# Fitting a nanobody to an aromatic patch on a DUF1905 protein

The residue to look at first is a tryptophan on a loop of the target, a bacterial DUF1905 domain-containing protein. In the starting model, side chains from all three CDRs of the nanobody and from its framework gather around it. All structures and binding effects here are computed predictions, not experimental results.

Target sequence: MTSKITSGPYSKYKFRGHVWKHKGHGGWFFVTLPRSLSLKIRKDHGLSEEGWGRLKATAKLGKTSWATAIWYDSKVQSYLLPLKASVRRFEGIESKAIVSLELKFEMADRQ

Starting nanobody: EVQLVESGGGVVQPGGSLRLSCVASRISYSLGIVAWYRQTPGNQRDWLATITINDELYYADSVKGRFTVSRDNAKNTVYLQMNSLRPEDTALYYCRDELEGYWGQGTLVTVSS

Here is the predicted structure of the unmutated complex.
């Protein structure tokens, strides 16, 4: 008897956040994840972080999904999500907007 | 399309030093978050060091104390200063723009007598 082996489930997290523009070089745009959500994600997926707090994810905003990563910022104890220029243009996102986001992560400890 | 360009690789004796540079192929592209990686044949790229958009510095344990990452904003350049080099540091070294995911072509560092 043969059974089909499926990959593990994704963890999915939804939140709202303010879009902000970094004042330094490059004019990069971010959303800071809520601190409580950041703590939960870190508890759930911290073993999958690369050595400087980088955690791969798939993000969804409006109609657009894209491969990305979030980075832990120790000063605010929260993850930062960059918003790529192409995503911002397609979705019409400007600085100070409030956006609804979905992040998906592969389950970390199934290997 | 933007690519990153590494330079400064070469052959050096054990205990020696090299400084690697990372720039963008387009002058209008500002480097935001840059990480350095290295790769030996048959292995994954190993993360070494990162300079964040706020100039915070992070290092892998294997290179902490020997390698220093820095940025020169006027030149839009990120550097990796490698000191006290060992034969196990022999690898292809890559920089990566972590915001858009652009890689460089790699620069070879060989540490041997």
């Amino acid at each position: 008897m043969t059974s089909k082996i499926t990959s593990g489930p994704y963890s999915k997290y939804k939140f709202r956040g303010h879009v902000w523009k970094h004042k330094g070089h490059g004019g990069w745009f971010f959303v800071t994840l809520p601190r409580s959500l950041s703590l939960k994600i870190r508890k759930d997926h911290g073993l999958s972080e690369e050595g400087w707090g980088r955690l791969k994810a798939t993000a969804k905003l409006g109609k657009t999904s894209w491969a990305t990563a979030i980075w832990y910022d120790s000063k605010v104890q929260s993850y930062l999500l960059p918003l790529k220029a192409s995503v911002r243009r397609f979705e019409g996102i400007e600085s100070k907007a409030i956006v609804s986001l979905e992040l998906k992560f592969e389950m970390a400890d199934r290997q | 399309e933007v690519q990153l360009v590494e330079s400064g690789g070469g052959v050096v004796q054990p205990g020696g030093s090299l400084r690697l540079s990372c720039v963008a192929s387009r002058i209008s592209y500002s480097l935001g978050i840059v990480a350095w990686y290295r790769q030996t044949p048959g292995n994954q790229r190993d993360w070494l060091a990162t300079i964040t958009i706020n100039d915070e510095l992070y290092y892998a344990d294997s290179v902490k104390g020997r390698f220093t990452v820095s940025r020169d904003n006027a030149k839009n350049t990120v550097y990796l200063q490698m000191n006290s080099l060992r034969p196990e540091d022999t690898a292809l070294y890559y920089c990566r723009d972590e915001l858009e995911g652009y890689w460089g072509q790699g620069t070879l560092v060989t540490v041997s007598s």

Numbering runs sequentially along each chain and follows no antibody scheme. That tryptophan is target Trp52, and the site also includes target Trp28, Phe30 and Trp71. Residues not labelled as the target's belong to the nanobody. Each variant is made from and compared with the incumbent, the best design so far.

## 1. Glu100 to Lys

Changing Glu100 to Lys in CDR3 is predicted to be harmful, so the starting design stays. The glutamate rests against target Trp28, whereas the lysine variant cannot be placed reliably. Reversing the charge near target Lys84 is a plausible cause.

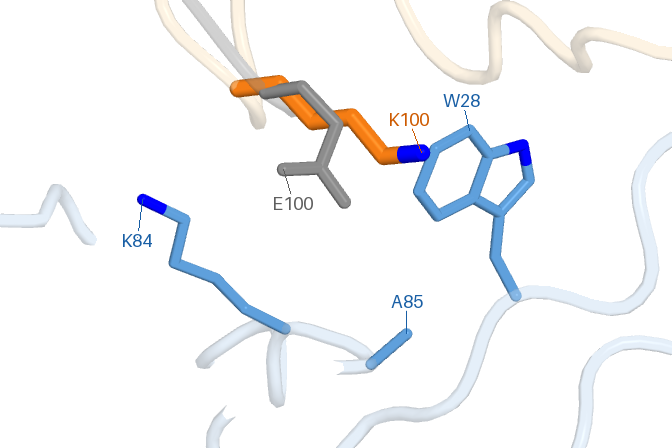
Glu100 to Lys, overlaid on the earlier pose near target Trp28, Lys84 and Ala85, with the old side chain gray, the new one orange and target residues blue. Dashes in these pictures mark polar contacts in a single prediction; some don't hold up in repeat predictions, and the text doesn't count them.

## 2. Gly32 to Arg

Gly32 to Arg in CDR1 is predicted to be harmful and is dropped. The glycine only grazes target Trp28, and with arginine no dependable binding arrangement emerges. There may be too little room for a long side chain, or the loop may need glycine's backbone freedom.

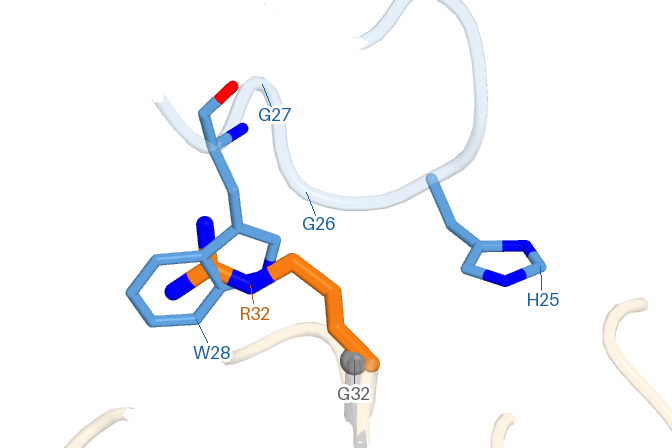
Gly32 to Arg, overlaid on the earlier pose beside target His25, Gly26, Gly27 and Trp28.

## 3. Ser28 to Asp

Ser28 to Asp in CDR1 is predicted to be helpful, and this variant becomes the incumbent. Neither residue keeps steady contact with the target. Elsewhere, Ser30 loses its hydrogen bond to the backbone of target Gly26, while Ile33 and Glu98 come away from target Trp52. The contacts do not explain the gain.

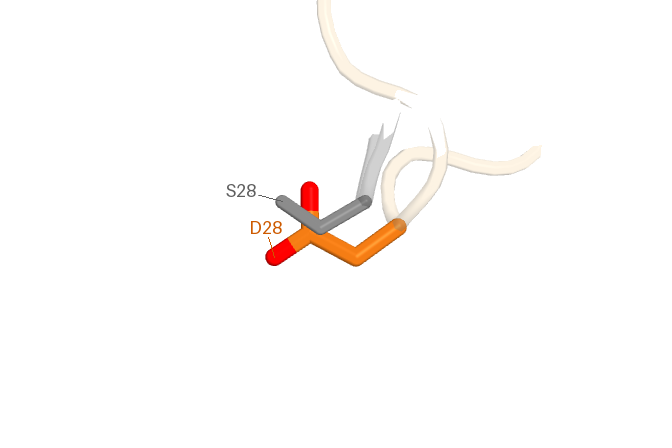
Ser28 to Asp, with no target residue near enough to draw.

## 4. Ile33 to Leu and Asn54 to His

Together, Ile33 to Leu in CDR1 and Asn54 to His in CDR2 are predicted to be helpful, and both are carried forward. Leucine lies against target Trp71 as isoleucine does, though its different branching may suit the ring better. Asparagine hydrogen-bonds to target His22 and Asp73, and histidine keeps only the latter bond. This variant alone cannot say which change matters.

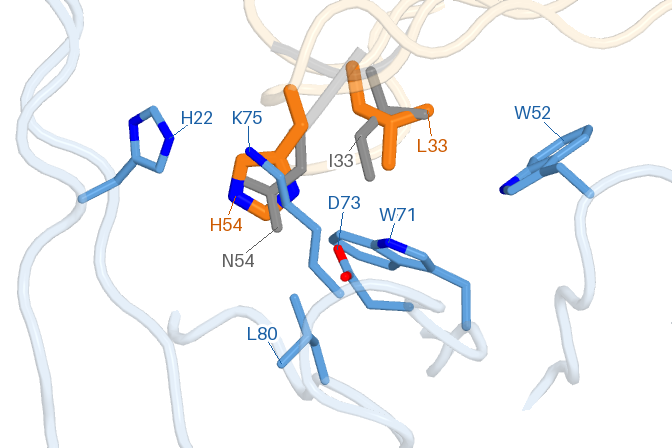
Ile33 to Leu and Asn54 to His, with target His22, Trp52, Trp71 and Asp73.

## 5. Ser30 to Tyr and Glu98 to Arg

Pairing Ser30 to Tyr in CDR1 with Glu98 to Arg in CDR3 is predicted to be very harmful, and neither is kept. In the incumbent, the Ser30 backbone hydrogen-bonds to target Trp28, while Glu98 touches target Trp52 and forms a salt bridge with target Arg54. The variant has no trustworthy placement. Turning that salt bridge into two positive charges is a likely problem, but the bulky tyrosine may contribute.

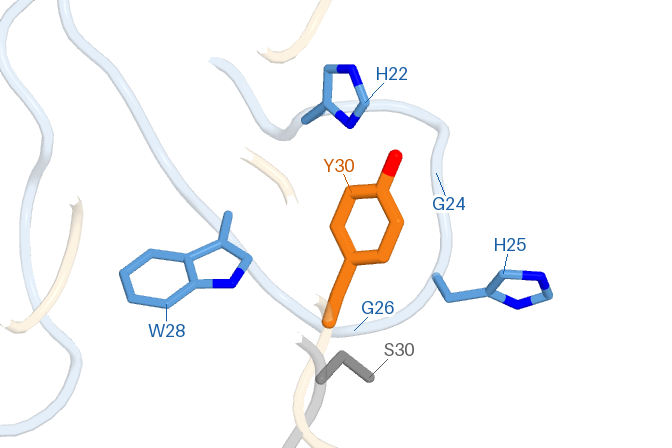
Ser30 to Tyr near target His22, His25, Gly26 and Trp28.

## 6. Thr50 to Trp

The prediction for Thr50 to Trp in CDR2 is harmful, so threonine stays. It sits against target Trp52, whereas the new tryptophan reaches target Arg54 and Trp71 instead. A compact side chain beside target Trp52 seems worth more than the extra reach.

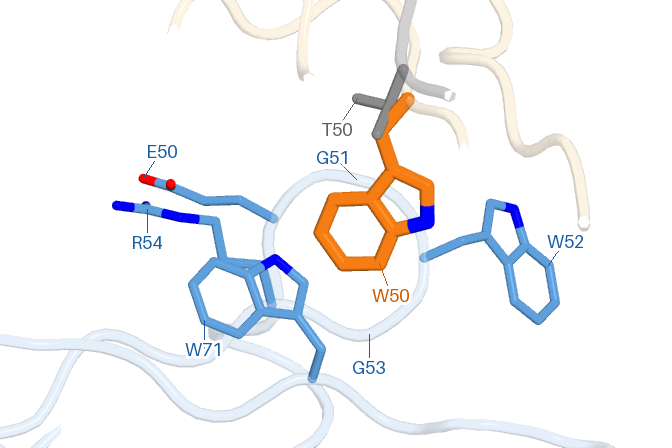
Thr50 to Trp among target Gly51, Trp52, Arg54 and Trp71.

## 7. Leu31 to Phe and Leu99 to Ile

Leu31 to Phe in CDR1 plus Leu99 to Ile in CDR3 is predicted to be harmless but no improvement, leaving the incumbent in place. Either residue at position 31 merely brushes target Trp28. Leu99 nestles among target Trp28, Phe30, Trp71 and Pro82, and isoleucine keeps all but target Trp71. This hydrophobic patch appears to accept either isomer.

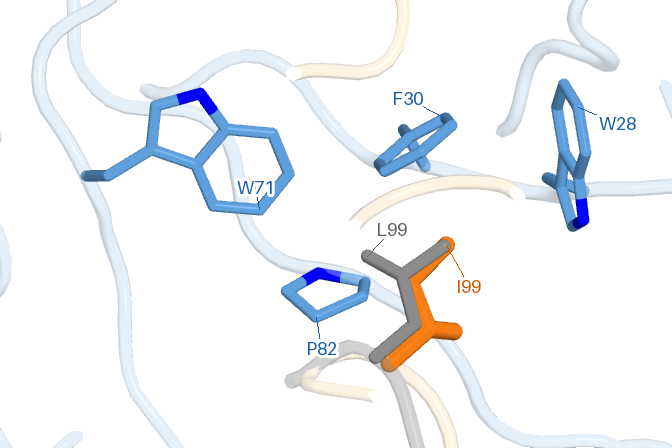
Leu99 to Ile against target Trp28, Phe30, Trp71 and Pro82.

## 8. His54 to Asn

Reverting His54 to Asn is predicted to be harmless, with no real difference, so histidine is retained. A hydrogen bond to target Asp73 is traded for one to target His22. Since either polar residue serves, the gain in variant 4 probably comes from Leu33.

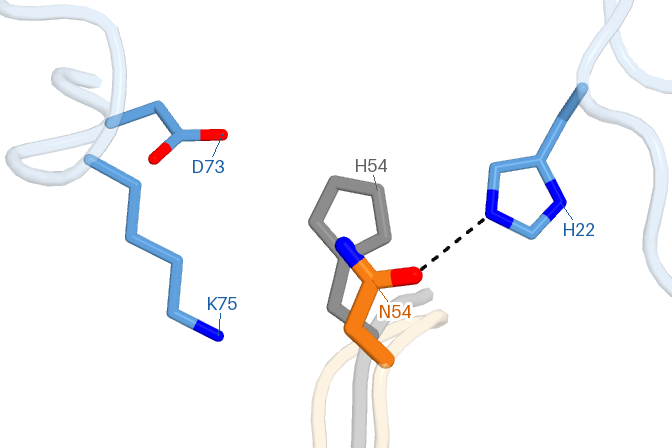
His54 to Asn beside target His22, Asp73 and Lys75.

## 9. Leu33 to Val and Tyr58 to Trp

Combining Leu33 to Val in CDR1 with Tyr58 to Trp in CDR2 is predicted to be helpful, giving a new incumbent. Valine keeps the contact with target Trp71 and adds target Trp52. Trp58 meets target Trp52 as tyrosine does, but offers a broader ring.

Thr52 also settles against target Trp52, Tyr29 meets target Trp28, and the Leu31 backbone hydrogen-bonds to target His25. Better enclosure of target Trp52 is a reasonable explanation, though neither change can take sole credit.

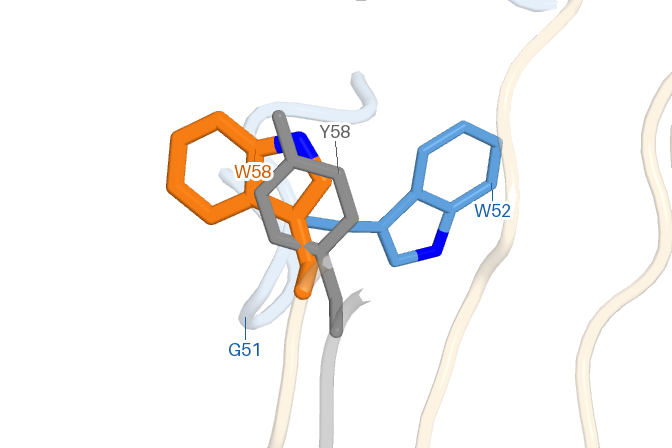
Tyr58 to Trp next to target Gly51 and Trp52.

## 10. Leu31 to Tyr

Leu31 to Tyr comes out as harmful in the prediction and is discarded. The backbone hydrogen bond to target His25 disappears, and tyrosine only skims target Trp28. Asn73 also stops packing against target His25, as does Glu100 against target Lys84. The ring may shift CDR1 without earning a useful contact of its own.

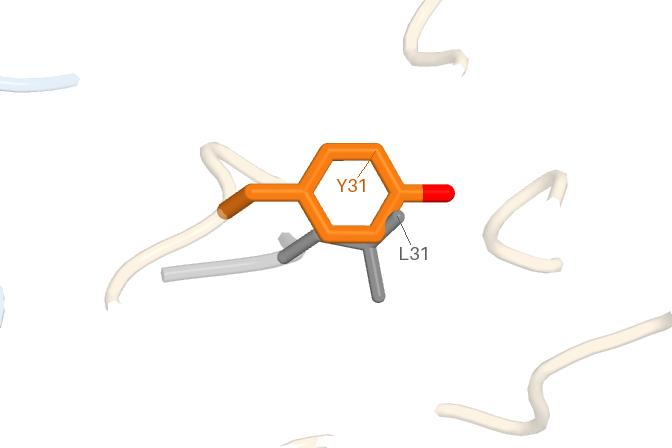
Leu31 to Tyr, with no target residue within drawing range.

## 11. Ser30 to Tyr and Glu100 to Tyr

Changing both Ser30 and Glu100 to Tyr is predicted to be very harmful, and the incumbent stands. Ser30 supplies a backbone hydrogen bond to target Trp28, and Glu100 lies against target Trp28 and Lys84. With two tyrosines, the model finds no convincing complex. Added bulk at either position, or the lost negative charge, could be responsible.

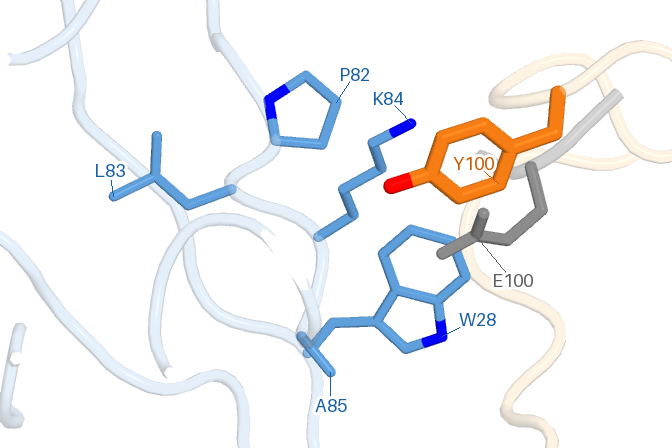
Glu100 to Tyr near target Trp28, Pro82, Lys84 and Ala85.

## 12. Glu100 to Met

On its own, Glu100 to Met is predicted to be very harmful, so glutamate remains. The contacts with target Trp28 and Lys84 vanish, methionine finds no lasting partner, and the nanobody docks differently. Methionine is similar in length but uncharged. Alongside the lysine and tyrosine variants, this suggests that the carboxylate helps set the orientation.

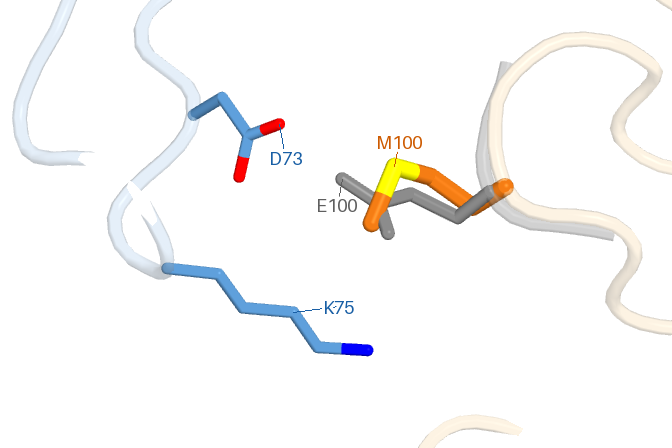
Glu100 to Met, with the old binder overlaid on the new pose near target Asp73 and Lys75.

## 13. Ser30 to Leu and Thr50 to Pro

Ser30 to Leu with Thr50 to Pro is predicted to be very harmful, and both are dropped. Leucine touches target His25 and Gly26, but the backbone hydrogen bond to target Trp28 is gone. Proline still lies against target Trp52, yet lacks the hydrogen bond that threonine makes to it in this incumbent. Nonpolar contact seems a poor substitute for one or both bonds.

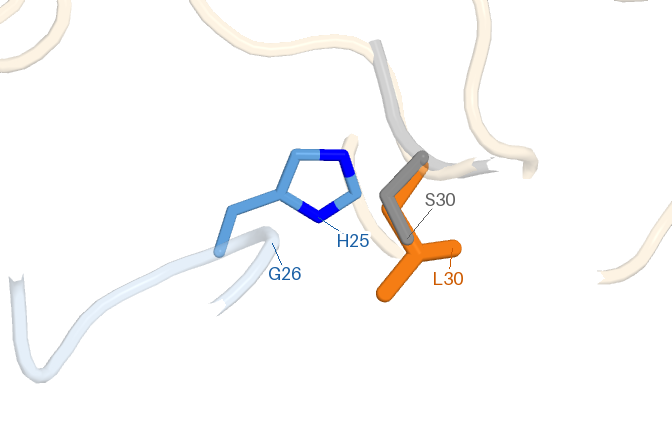
Ser30 to Leu beside target His25 and Gly26.

## 14. Glu56 to Asn

For Glu56 to Asn in CDR2, the predicted effect is harmful, and glutamate stays. Asparagine removes a negative charge near target Asp73 while preserving the hydrogen bonds to the backbone and side chain of target Ser74, so the local contacts do not explain the result. The cost may lie farther away: Leu31 and Asn73 lose hydrogen bonds to target His25, although Ser30 gains one to its backbone.

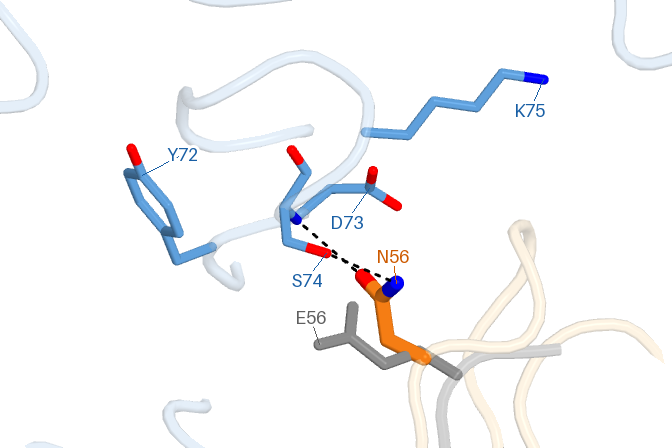
Glu56 to Asn alongside target Tyr72, Asp73, Ser74 and Lys75.

## 15. Ser30 to Thr and Arg96 to Met

Ser30 to Thr in CDR1 and Arg96 to Met in CDR3 are jointly predicted to be harmful and are not adopted. Threonine exchanges the backbone hydrogen bond to target Trp28 for contact with target His25 and Gly26. Methionine removes a positive charge near target Arg54 but hardly reaches that residue. The lost bond may outweigh any relief from repulsion, though the two effects cannot be separated.

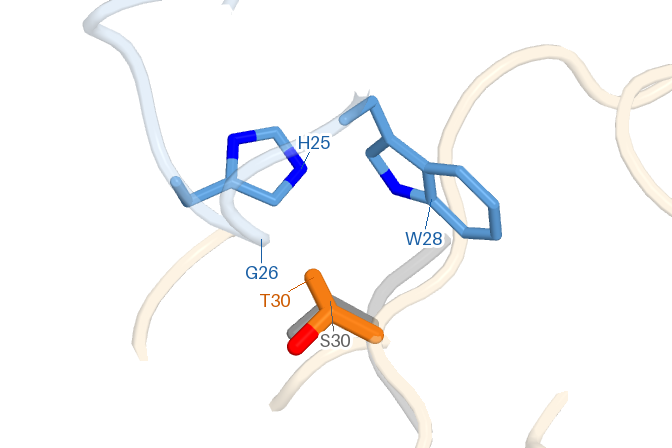
Ser30 to Thr with target His25, Gly26 and Trp28.

## 16. Leu99 to Val

Shortening Leu99 to Val is predicted to be helpful, and the variant takes over as incumbent. Valine gives up target Trp28 but stays against target Phe30, Trp71 and Pro82. Elsewhere, Tyr29 leaves target Trp28, and Leu31 and Asn73 lose hydrogen bonds to target His25. These losses do not account for a gain, but a side chain smaller than leucine or isoleucine may let CDR3 seat more comfortably.

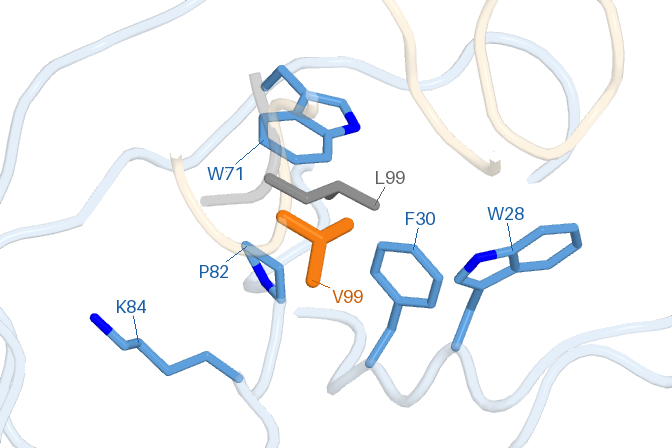
Leu99 to Val among target Trp28, Phe30, Trp71 and Pro82.

## 17. Ser30 to Ala and Gly32 to Pro

Changing Ser30 to Ala and Gly32 to Pro is predicted to be very harmful, so neither goes forward. Alanine preserves the backbone hydrogen bond to target Trp28 but loses serine's contact with target His25. Proline presses against target Trp28. Meanwhile His54 stops packing against target Asp73 and Lys75, and Val99 shifts from target Phe30 toward target Trp28. Proline's rigid backbone could be distorting the fit, but alanine may share the blame.

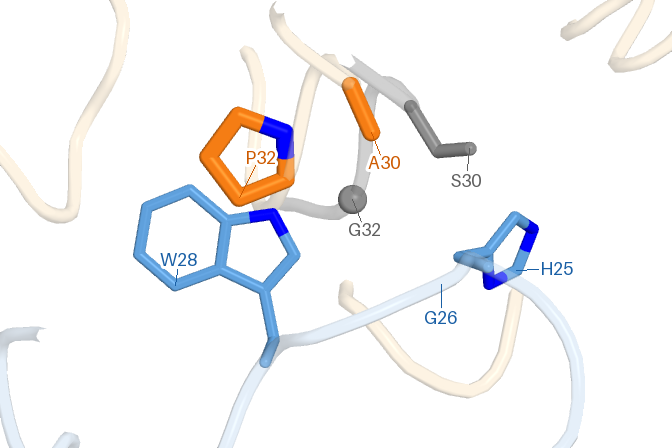
Ser30 to Ala and Gly32 to Pro beside target His25, Gly26 and Trp28.

## 18. Gly32 to Ser and Ile53 to Leu

Gly32 to Ser in CDR1 with Ile53 to Leu in CDR2 is predicted to be very harmful, and the incumbent is kept. Ile53 spans target His22, Trp28 and Phe30. Leucine loses target Trp28, which Ser32, Tyr29 and Val99 now touch, and His54 no longer packs against target Asp73. Which side chain meets target Trp28 seems to matter more than how many do, though either change could cause the damage.

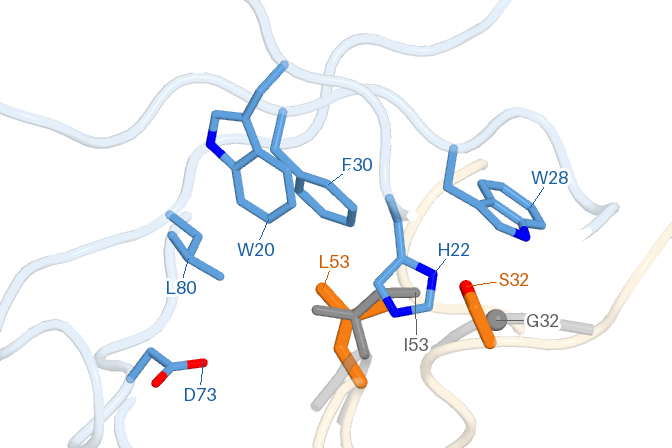
Gly32 to Ser and Ile53 to Leu, with target Trp20, His22, Trp28, Phe30 and Asp73.

## The resulting design

The best design is variant 16, which carries Ser28 to Asp, Ile33 to Val, Asn54 to His, Tyr58 to Trp and Leu99 to Val. It is predicted to be far better than the start, with moderate confidence in the modelled interface.

Final nanobody: EVQLVESGGGVVQPGGSLRLSCVASRIDYSLGVVAWYRQTPGNQRDWLATITIHDELWYADSVKGRFTVSRDNAKNTVYLQMNSLRPEDTALYYCRDEVEGYWGQGTLVTVSS

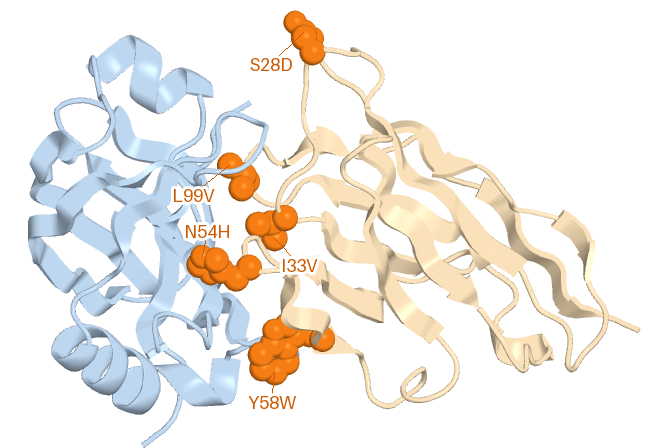
The whole final complex, with the target pale blue, the nanobody pale orange and side chains that differ from the start as orange spheres.

## What this target wants from a binder

The predictions favor surrounding target Trp52 with broad rings at Trp47 and Trp58 and compact side chains at Val33, Thr50 and Thr52. The neighboring aromatic patch suits branched aliphatic residues: Ile53 against target His22, Trp28 and Phe30, and Val99 against target Phe30, Trp71 and Pro82.

Around that core, they favor acidic and polar side chains. Glu98 pairs with target Arg54, Glu100 lies against target Lys84 and hydrogen-bonds to the backbone of target Ala85, and Glu56 hydrogen-bonds to target Ser74. Position 54 accepts histidine or asparagine, and Asp28 is favored without any steady contact.

In CDR1, the predictions favor keeping Gly32 and Ser30, whose backbone hydrogen-bonds to target Trp28, although the evidence for Ser30 comes only from paired changes. They argue against tryptophan at position 50, tyrosine at 31 and losing the acid at 100. Removing an apparent charge clash at Glu56 or Arg96 brings no predicted benefit in the variants tried.